Student: The target is a DUF4352 domain-containing protein from Streptomyces: MGPPPHAQTARLAAATLVAATALTACGTRAPEDSVTTGQTLSPSAARTSAEGSRVVAFEDTFAYANGLKVKVTRPVAFTPSDTSLGHQPGHSPAAFTVTLTNGTGKSFGVSGVLVRVKAGEQGVPARQVFDSARGVGNPFTGTLAAGASGTSSFAFDIPANAMTKVDVEVRPDFGAAYYSVHWVGRPA

The starting minibinder is: MSSSKEKRKARLKFIQKYIDEINEIAEKLKDSPGDEDDYEYFQEKIEYLQEYIKDFKKKAADDDDDDD

The two are predicted to dock like this:
């Protein structure tokens, strides 16, 4: 069963915002003038990516302003076990980990972290695969103490013809401070 | 390999965890009015739950045939 079409349509077209926020006011040494690819692409690769386009290479860490950090590893294809759920013919499931590091200085609830995958140049939504023998499909639960890290392993069922580009979206919580960030690239 | 009963139990645990994730979204909405993307994600997970239940039912039937 495919994802619902409304998930990717008019709202995203109306939203535009993620790229537009990295404005420019700091024309001095800041790179606004010299940063053309994502607005304020600055010296810190992870920070610059986060501010400019909210797009990050796999294996890199994104840091929110409040100190929460997120890392997504490069997806690796695997063969589902007999106990899997969610895999369908014509798809190639791929696994990755998401690591949250709580640098906010206070307890951070990790339940309900949004993880969504789209694939290919058309951005086709992929559904999650669960597989205990492969150790994937474990949601975040509970809370992270200040300074603690938590890692969960995810897998998504990528259409076989869309393996050229995988986009893993992570949003750690509700609220404007926790906008979505995308890890994008070719799987391994 | 695992028996059909063990396979059903393993898959049902995932469905239960998936339902728990949906409930966590609902709990967060008590304290914060989500934005449009939050509601879309909530609805999307509910739609996928229906697909996981169908997949579970089919796999359970297929596995029972193999155990005969």
């Amino acid at each position: 069963m495919g994802p619902p079409p409304h998930a990717q349509t008019a709202r995203l077209a109306a939203a535009t915002l993620v790229a537009a926020t990295a404005l420019t006011a700091c024309g001095t040494r800041a790179p606004e003038d010299s940063v053309t690819t994502g607005q304020t692409l600055s010296p810190s690769a992870a920070r610059t990516s986060a501010e400019g386009s909210r797009v990050v290479a796999f294996e890199d860490t994104f840091a929110y302003a409040n100190g929460l950090k997120v890392k997504v590893t490069r997806p690796v294809a695997f063969t589902p076990s007999d106990t899997s759920l969610g895999h369908q013919p014509g798809h190639s499931p791929a696994a990755f980990t998401v690591t949250l590091t709580n640098g906010t200085g206070k307890s951070f609830g990790v339940s309900g972290v949004l993880v969504r995958v789209k694939a290919g140049e058309q951005g086709v939504p992929a559904r999650q695969v669960f597989d205990s023998a492969r150790g994937v499909g474990n949601p975040f639960t509970g809370t992270l103490a200040a300074g603690a890290s938590g890692t969960s392993s995810f897998a998504f069922d990528i259409p076989a013809n869309a393996m050229t580009k995988v986009d893993v979206e992570v949003r750690p919580d509700f609220g404007a401070a926790y906008y979505s960030v995308h890890w994008v690239g070719r799987p391994a | 390999m695992s028996s059909s009963k063990e396979k059903r139990k393993a898959r049902l645990k995932f469905i239960q965890k998936y339902i728990d994730e949906i409930n966590e979204i609902a709990e967060k909405l008590k304290d914060s009015p989500g934005d449009e993307d939050d509601y879309e994600y909530f609805q999307e997970k509910i739609e996928y739950l229906q697909e996981y239940i169908k997949d579970f039912k089919k796999k359970a039937a297929d596995d029972d045939d193999d155990d005969d």

Tutor: All structures and outcomes here are computed predictions, and none has been confirmed by experiment.

Student: What comes of glutamate in place of the binder's Phe14 and lysine in place of Asp62?

Tutor: The pair ranks higher and becomes the working design. In the first helix, Phe14 lay against the target's Phe130, Asp131 and Ser132. Glutamate keeps those contacts and hydrogen-bonds to Ser132, while binder Lys17 gains bonds to Ser132 and Gly137. These may outweigh the like charge of Asp131. Position 62 makes no lasting contact, though its contribution cannot be separated.

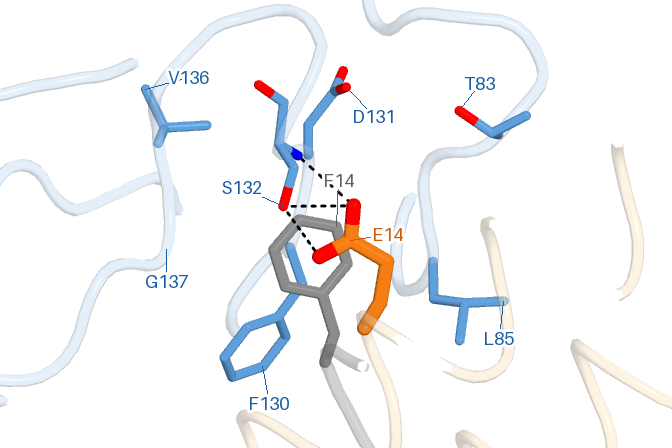
Glutamate in place of Phe14 near Phe130, Asp131 and Ser132, with the old side chain gray, the new one orange and target residues blue. Throughout, dashed lines are the polar contacts of just the one model drawn; some don't hold up in repeat predictions, and the text doesn't count them.

Student: And isoleucine for Glu21, valine for Ser32 and glutamate for Asp55?

Tutor: That ranks far lower, with no reliable placement of the binder. Glu21 rested on the target's Phe130 and Pro139, Ser32 in the loop grazed Phe174, and Asp55 bonded to the Gly86 backbone. Any of the mutations could be responsible.

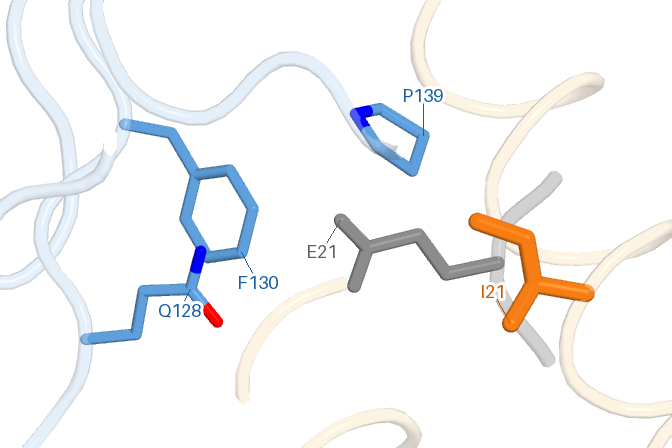
Isoleucine in place of Glu21, with the target's Gln128, Phe130 and Pro139.

Student: In the second helix, what about leucine for Glu44 and phenylalanine for Tyr52?

Tutor: This step is inferior by the score. Leucine cannot keep Glu44's salt bridge to the target's Arg116, and phenylalanine, lacking a hydroxyl, loses Tyr52's bond to the Gln128 backbone. Both losses plausibly matter.

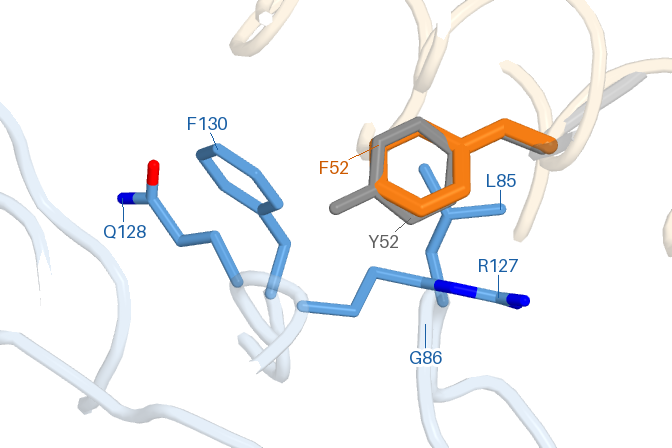
Phenylalanine in place of Tyr52, with the target's Arg127, Gln128 and Phe130.

Student: Suppose alanine replaces Glu14 and phenylalanine replaces Leu29.

Tutor: The ranking is about level, so the working design stays. Alanine touches only the target's Phe130, and the bonds to Ser132 disappear. At the end of the first helix, phenylalanine meets the target's Phe174 as leucine did. Either those bonds are dispensable or the larger ring compensates.

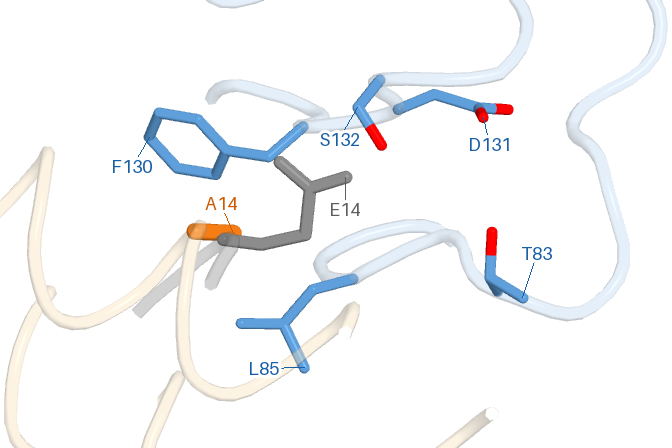
Alanine in place of Glu14, with the target's Phe130 and Ser132.

Student: How about methionine for Arg11, isoleucine for Leu29 and lysine for Asp38?

Tutor: It is roughly a tie, and none is kept. Methionine preserves Arg11's contact with the target's Thr83 and Leu85 but not its backbone bond to Asp82. Isoleucine loses touch with Phe174. Lysine gives up Asp38's salt bridge to the target's Arg171, but binder Asp37 takes over that pairing, perhaps cushioning the charge reversal.

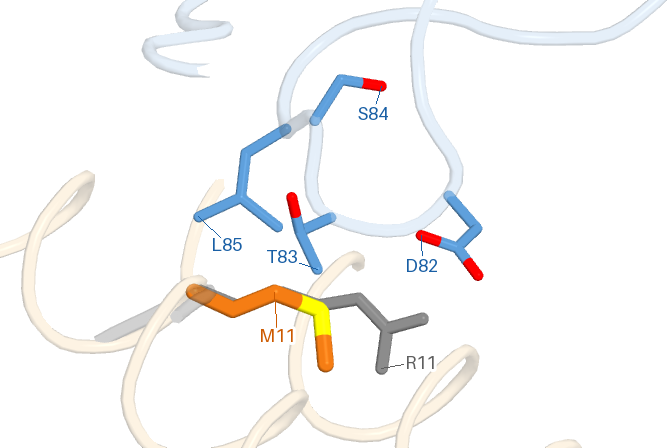
Methionine in place of Arg11, with the target's Asp82, Thr83 and Leu85.

Student: What of isoleucine for Glu24, phenylalanine for Lys28 and lysine for Glu51?

Tutor: Together they rank lower. In the first helix, Glu24 and Lys28 both hydrogen-bonded to the target's Ser111, and Lys28 paired with Asp173. Their nonpolar replacements can do neither. Lys51 also puts a positive charge beside the target's Arg127, so several costs may add up.

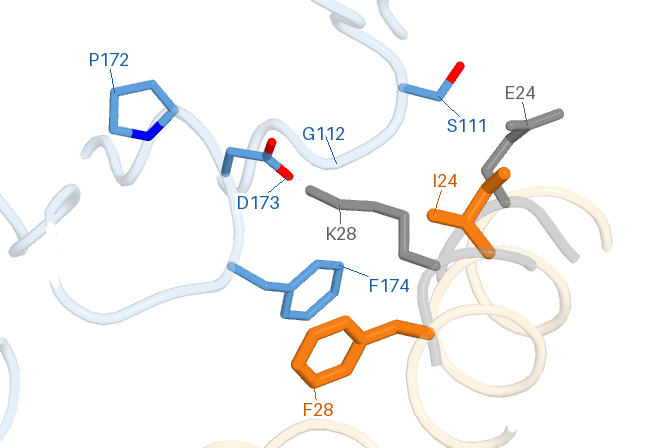
Phenylalanine in place of Lys28 and isoleucine in place of Glu24, with the target's Ser111, Asp173 and Phe174.

Student: And alanine for Asp38 with glutamate for Tyr41?

Tutor: The variant is far inferior by the score, and its position on the target is uncertain. Tyr41, in the second helix, lay across the target's Leu114 and Arg116 and bonded to the Val115 backbone. Since Asp38's bridge to Arg171 proved replaceable, losing the tyrosine is the likelier cause.

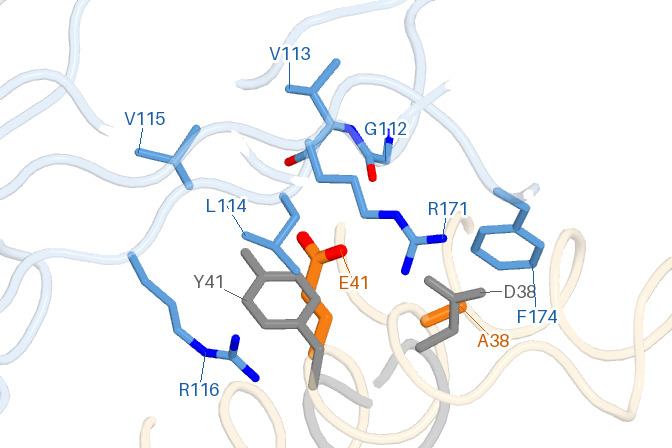
Glutamate in place of Tyr41 and alanine in place of Asp38, with the target's Leu114, Val115, Arg116 and Arg171.

Student: What about leucine for Asn23, isoleucine for Asp35 and phenylalanine for Glu51?

Tutor: These rank higher, and all enter the working design. In the loop, Ile35 trades a salt bridge with the target's Arg171 for packing against Arg171, Gly175 and Ala176. Glu51 only brushed the target's Arg127, whereas phenylalanine settles against it, Gly86 and Gln88. Arginine offers a carbon stem and a flat end to pack on, which may explain the gain. Position 23 stays out of contact.

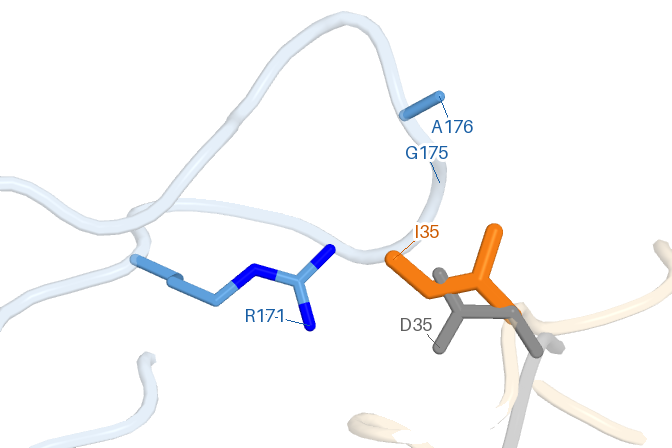
Isoleucine in place of Asp35, with the target's Arg171, Gly175 and Ala176.

Student: Next, arginine for Glu21, alanine for Phe51 and leucine for Asp55?

Tutor: The design ranks much lower, without a dependable pose. Alanine removes the new ring, leucine's side chain cannot copy Asp55's bond to the target's Gly86, and arginine reverses the charge beside the target's Pro139. Positions 21 and 55 have again changed together, so their effects remain entangled.

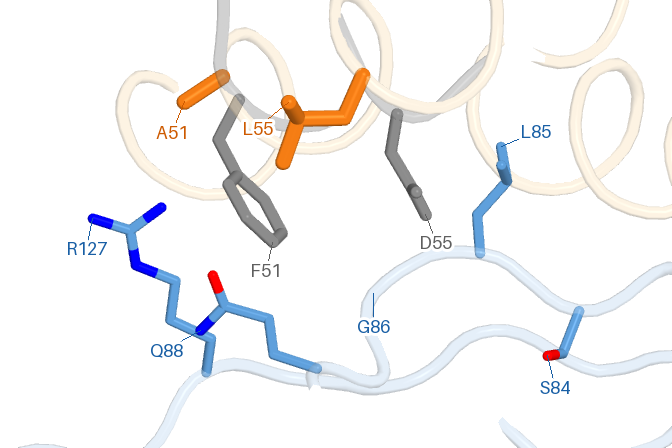
Leucine in place of Asp55 and alanine in place of Phe51, with the target's Leu85, Gly86, Gln88 and Arg127.

Student: How do asparagine for Glu14 and tryptophan for Phe51 fare?

Tutor: They are inferior by the score. Asparagine still bonds to the target's Ser132 and adds backbone bonds to Thr83 and Phe130. Tryptophan keeps Gly86 and Arg127 but loses Gln88. The larger ring may fit less well, though the contacts do not clearly explain the drop.

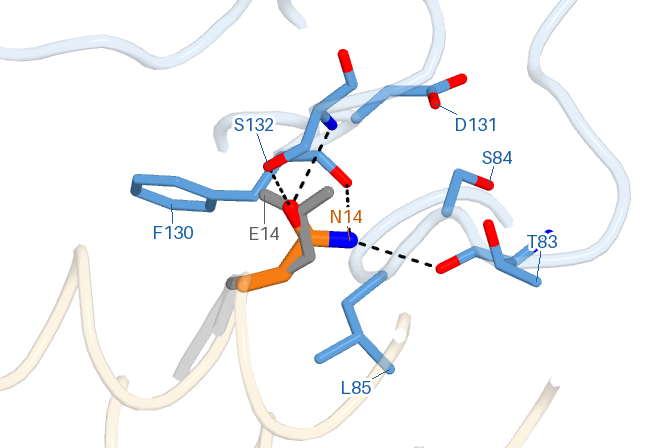
Asparagine in place of Glu14, with the target's Thr83, Phe130 and Ser132.

Student: And glutamate for Gln16 with isoleucine for Tyr18?

Tutor: This pair is superior by the score and joins the working design. Both sit in the first helix. Position 16 has no stable contact, and isoleucine leans on the target's Phe130 as tyrosine did. Binder Lys7 gains some packing on Asp82. A smaller side chain at 18 may fit more comfortably, but the contacts reveal little.

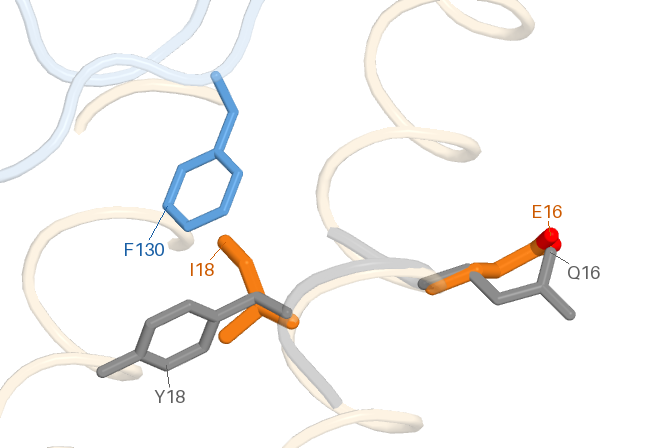
Isoleucine in place of Tyr18 and glutamate in place of Gln16, with the target's Phe130.

Student: What if asparagine replaces Leu29 and arginine replaces Tyr41?

Tutor: That ranks far lower, and no convincing complex emerges. Asparagine puts a polar group where leucine met the target's Phe174. Arginine removes the tyrosine ring and would bring positive charge near the target's Arg116. Position 29 lost its contact earlier without evident harm, which again points toward Tyr41.

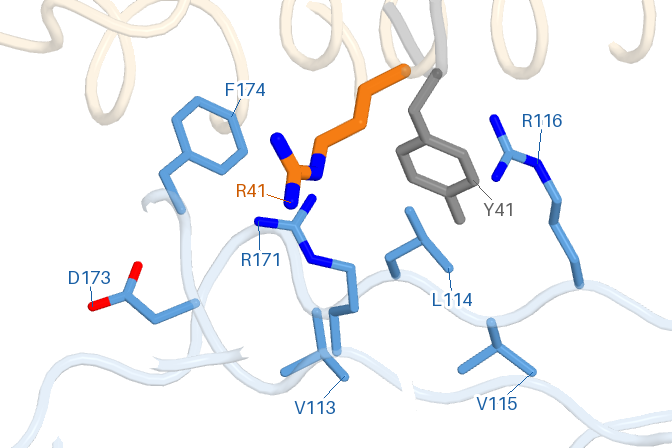
Arginine in place of Tyr41, with the target's Leu114, Val115 and Arg116.

Student: What about glutamine for Arg11 and glutamate for Phe51?

Tutor: The result ranks lower. Glutamine keeps the target's Thr83 and Leu85 but loses the salt bridge and backbone bond to Asp82. Glu51 merely skims Arg127, and binder Asp55 leaves Gly86 to pair with that arginine. As methionine was tolerated at 11, the missing ring may matter more.

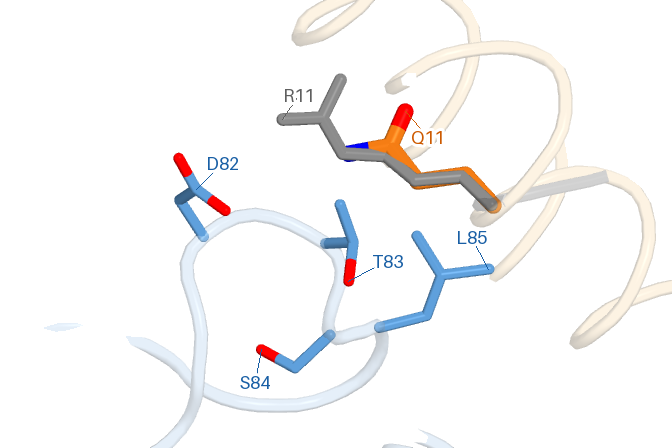
Glutamine in place of Arg11, with the target's Asp82, Thr83 and Leu85.

Student: And methionine for Glu14 with histidine for Ser32?

Tutor: They are far inferior by the score. Methionine touches the target's Phe130, Asp131 and Ser132 without hydrogen bonding, and binder Lys17 loses its bonds to Ser132 and Gly137. Histidine, like serine, hardly reaches Phe174. Alanine shed the same bonds in a level result, so nonpolar bulk at 14, or the loop mutation, may be the trouble.

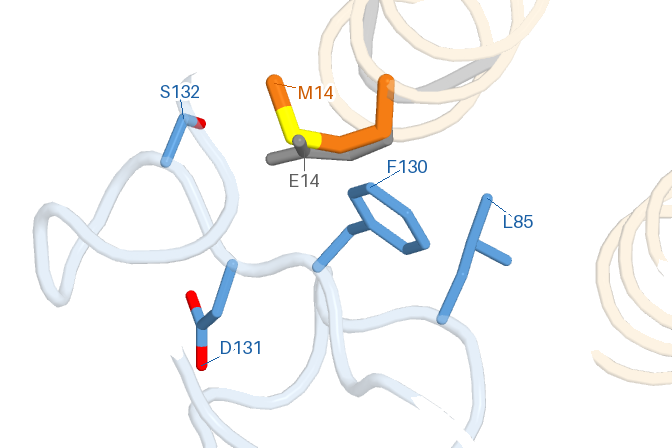
Methionine in place of Glu14, with the target's Phe130, Asp131 and Ser132.

Student: What happens with phenylalanine for Glu14 and serine for Ile35?

Tutor: The design ranks much lower, and the binder shifts on the target. Phenylalanine again puts nonpolar bulk beside the target's Ser132, and the bonds there vanish. Serine scarcely reaches Arg171 and Gly175, where isoleucine packed. Two separate patches are probably weakened at once.

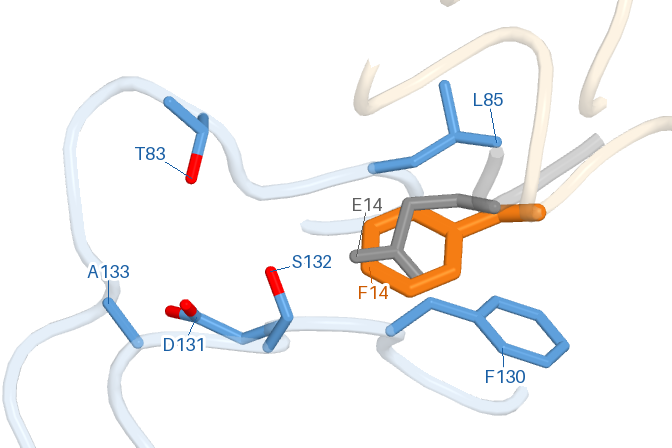
Phenylalanine in place of Glu14, with the target's Phe130, Asp131 and Ser132.

Student: And lysine for Arg11 with methionine for Leu23?

Tutor: This is far inferior by the score, with no trustworthy pose. Lysine keeps the charge that paired with the target's Asp82 but lacks arginine's broad bonding group. Yet methionine was tolerated there, and Leu23 had no regular target contact, so the contacts leave so large a fall unexplained.

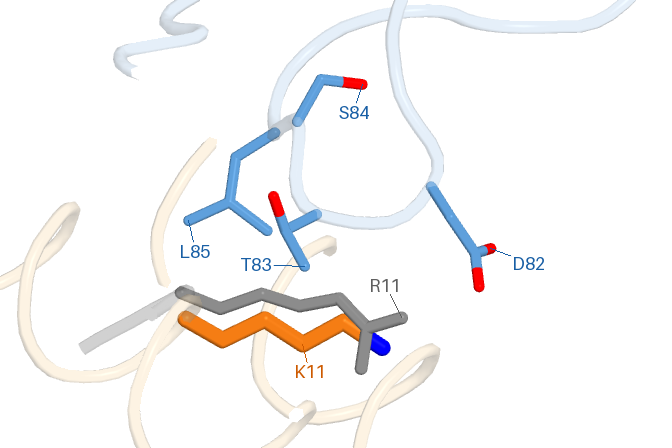
Lysine in place of Arg11, with the target's Asp82, Thr83 and Leu85.

Student: Which design comes out best?

Tutor: The working design carrying Glu14, Glu16, Ile18, Leu23, Ile35, Phe51 and Lys62. It ranks far above the start, with a confidently predicted interface: MSSSKEKRKARLKEIEKIIDEILEIAEKLKDSPGIEDDYEYFQEKIEYLQFYIKDFKKKAAKDDDDDD

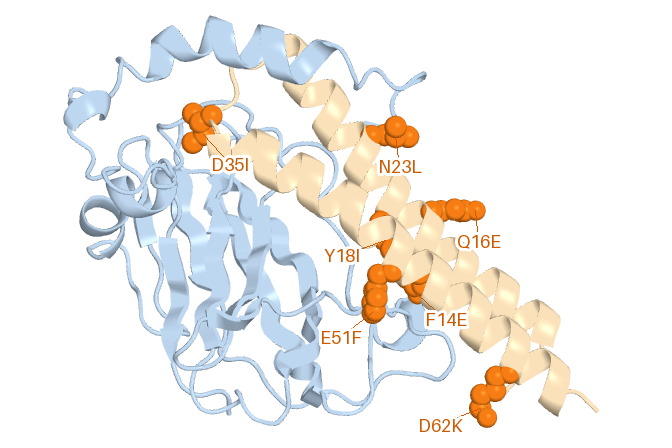
The final complex, with the target pale blue, the binder pale orange and side chains that differ from the start as orange spheres.

Student: So what does this target want from a binder?

Tutor: Every step combined mutations, so single positions are inferences. The predictions favor tyrosines at binder positions 41 and 52, which both pack and bond to the target's backbone, at Val115 and Gln128. They also favor nonpolar packing from Ile18 on the target's Phe130, Ile35 on Arg171 and Phe51 on Arg127.

Around these, they favor glutamate at binder position 14 facing the target's Ser132, arginine at 11 facing Asp82, lysine at 28 facing Asp173, glutamate at 44 facing Arg116 and aspartate at 55 facing Gly86, with Glu21 and Glu24 retained. Positions 29 and 38 appear more forgiving. The predictions argue against a charged residue at 41 or 51, nonpolar bulk at 14, a small polar residue at 35, and trading the polar contacts at 24, 28, 44 and 55 for hydrophobic side chains.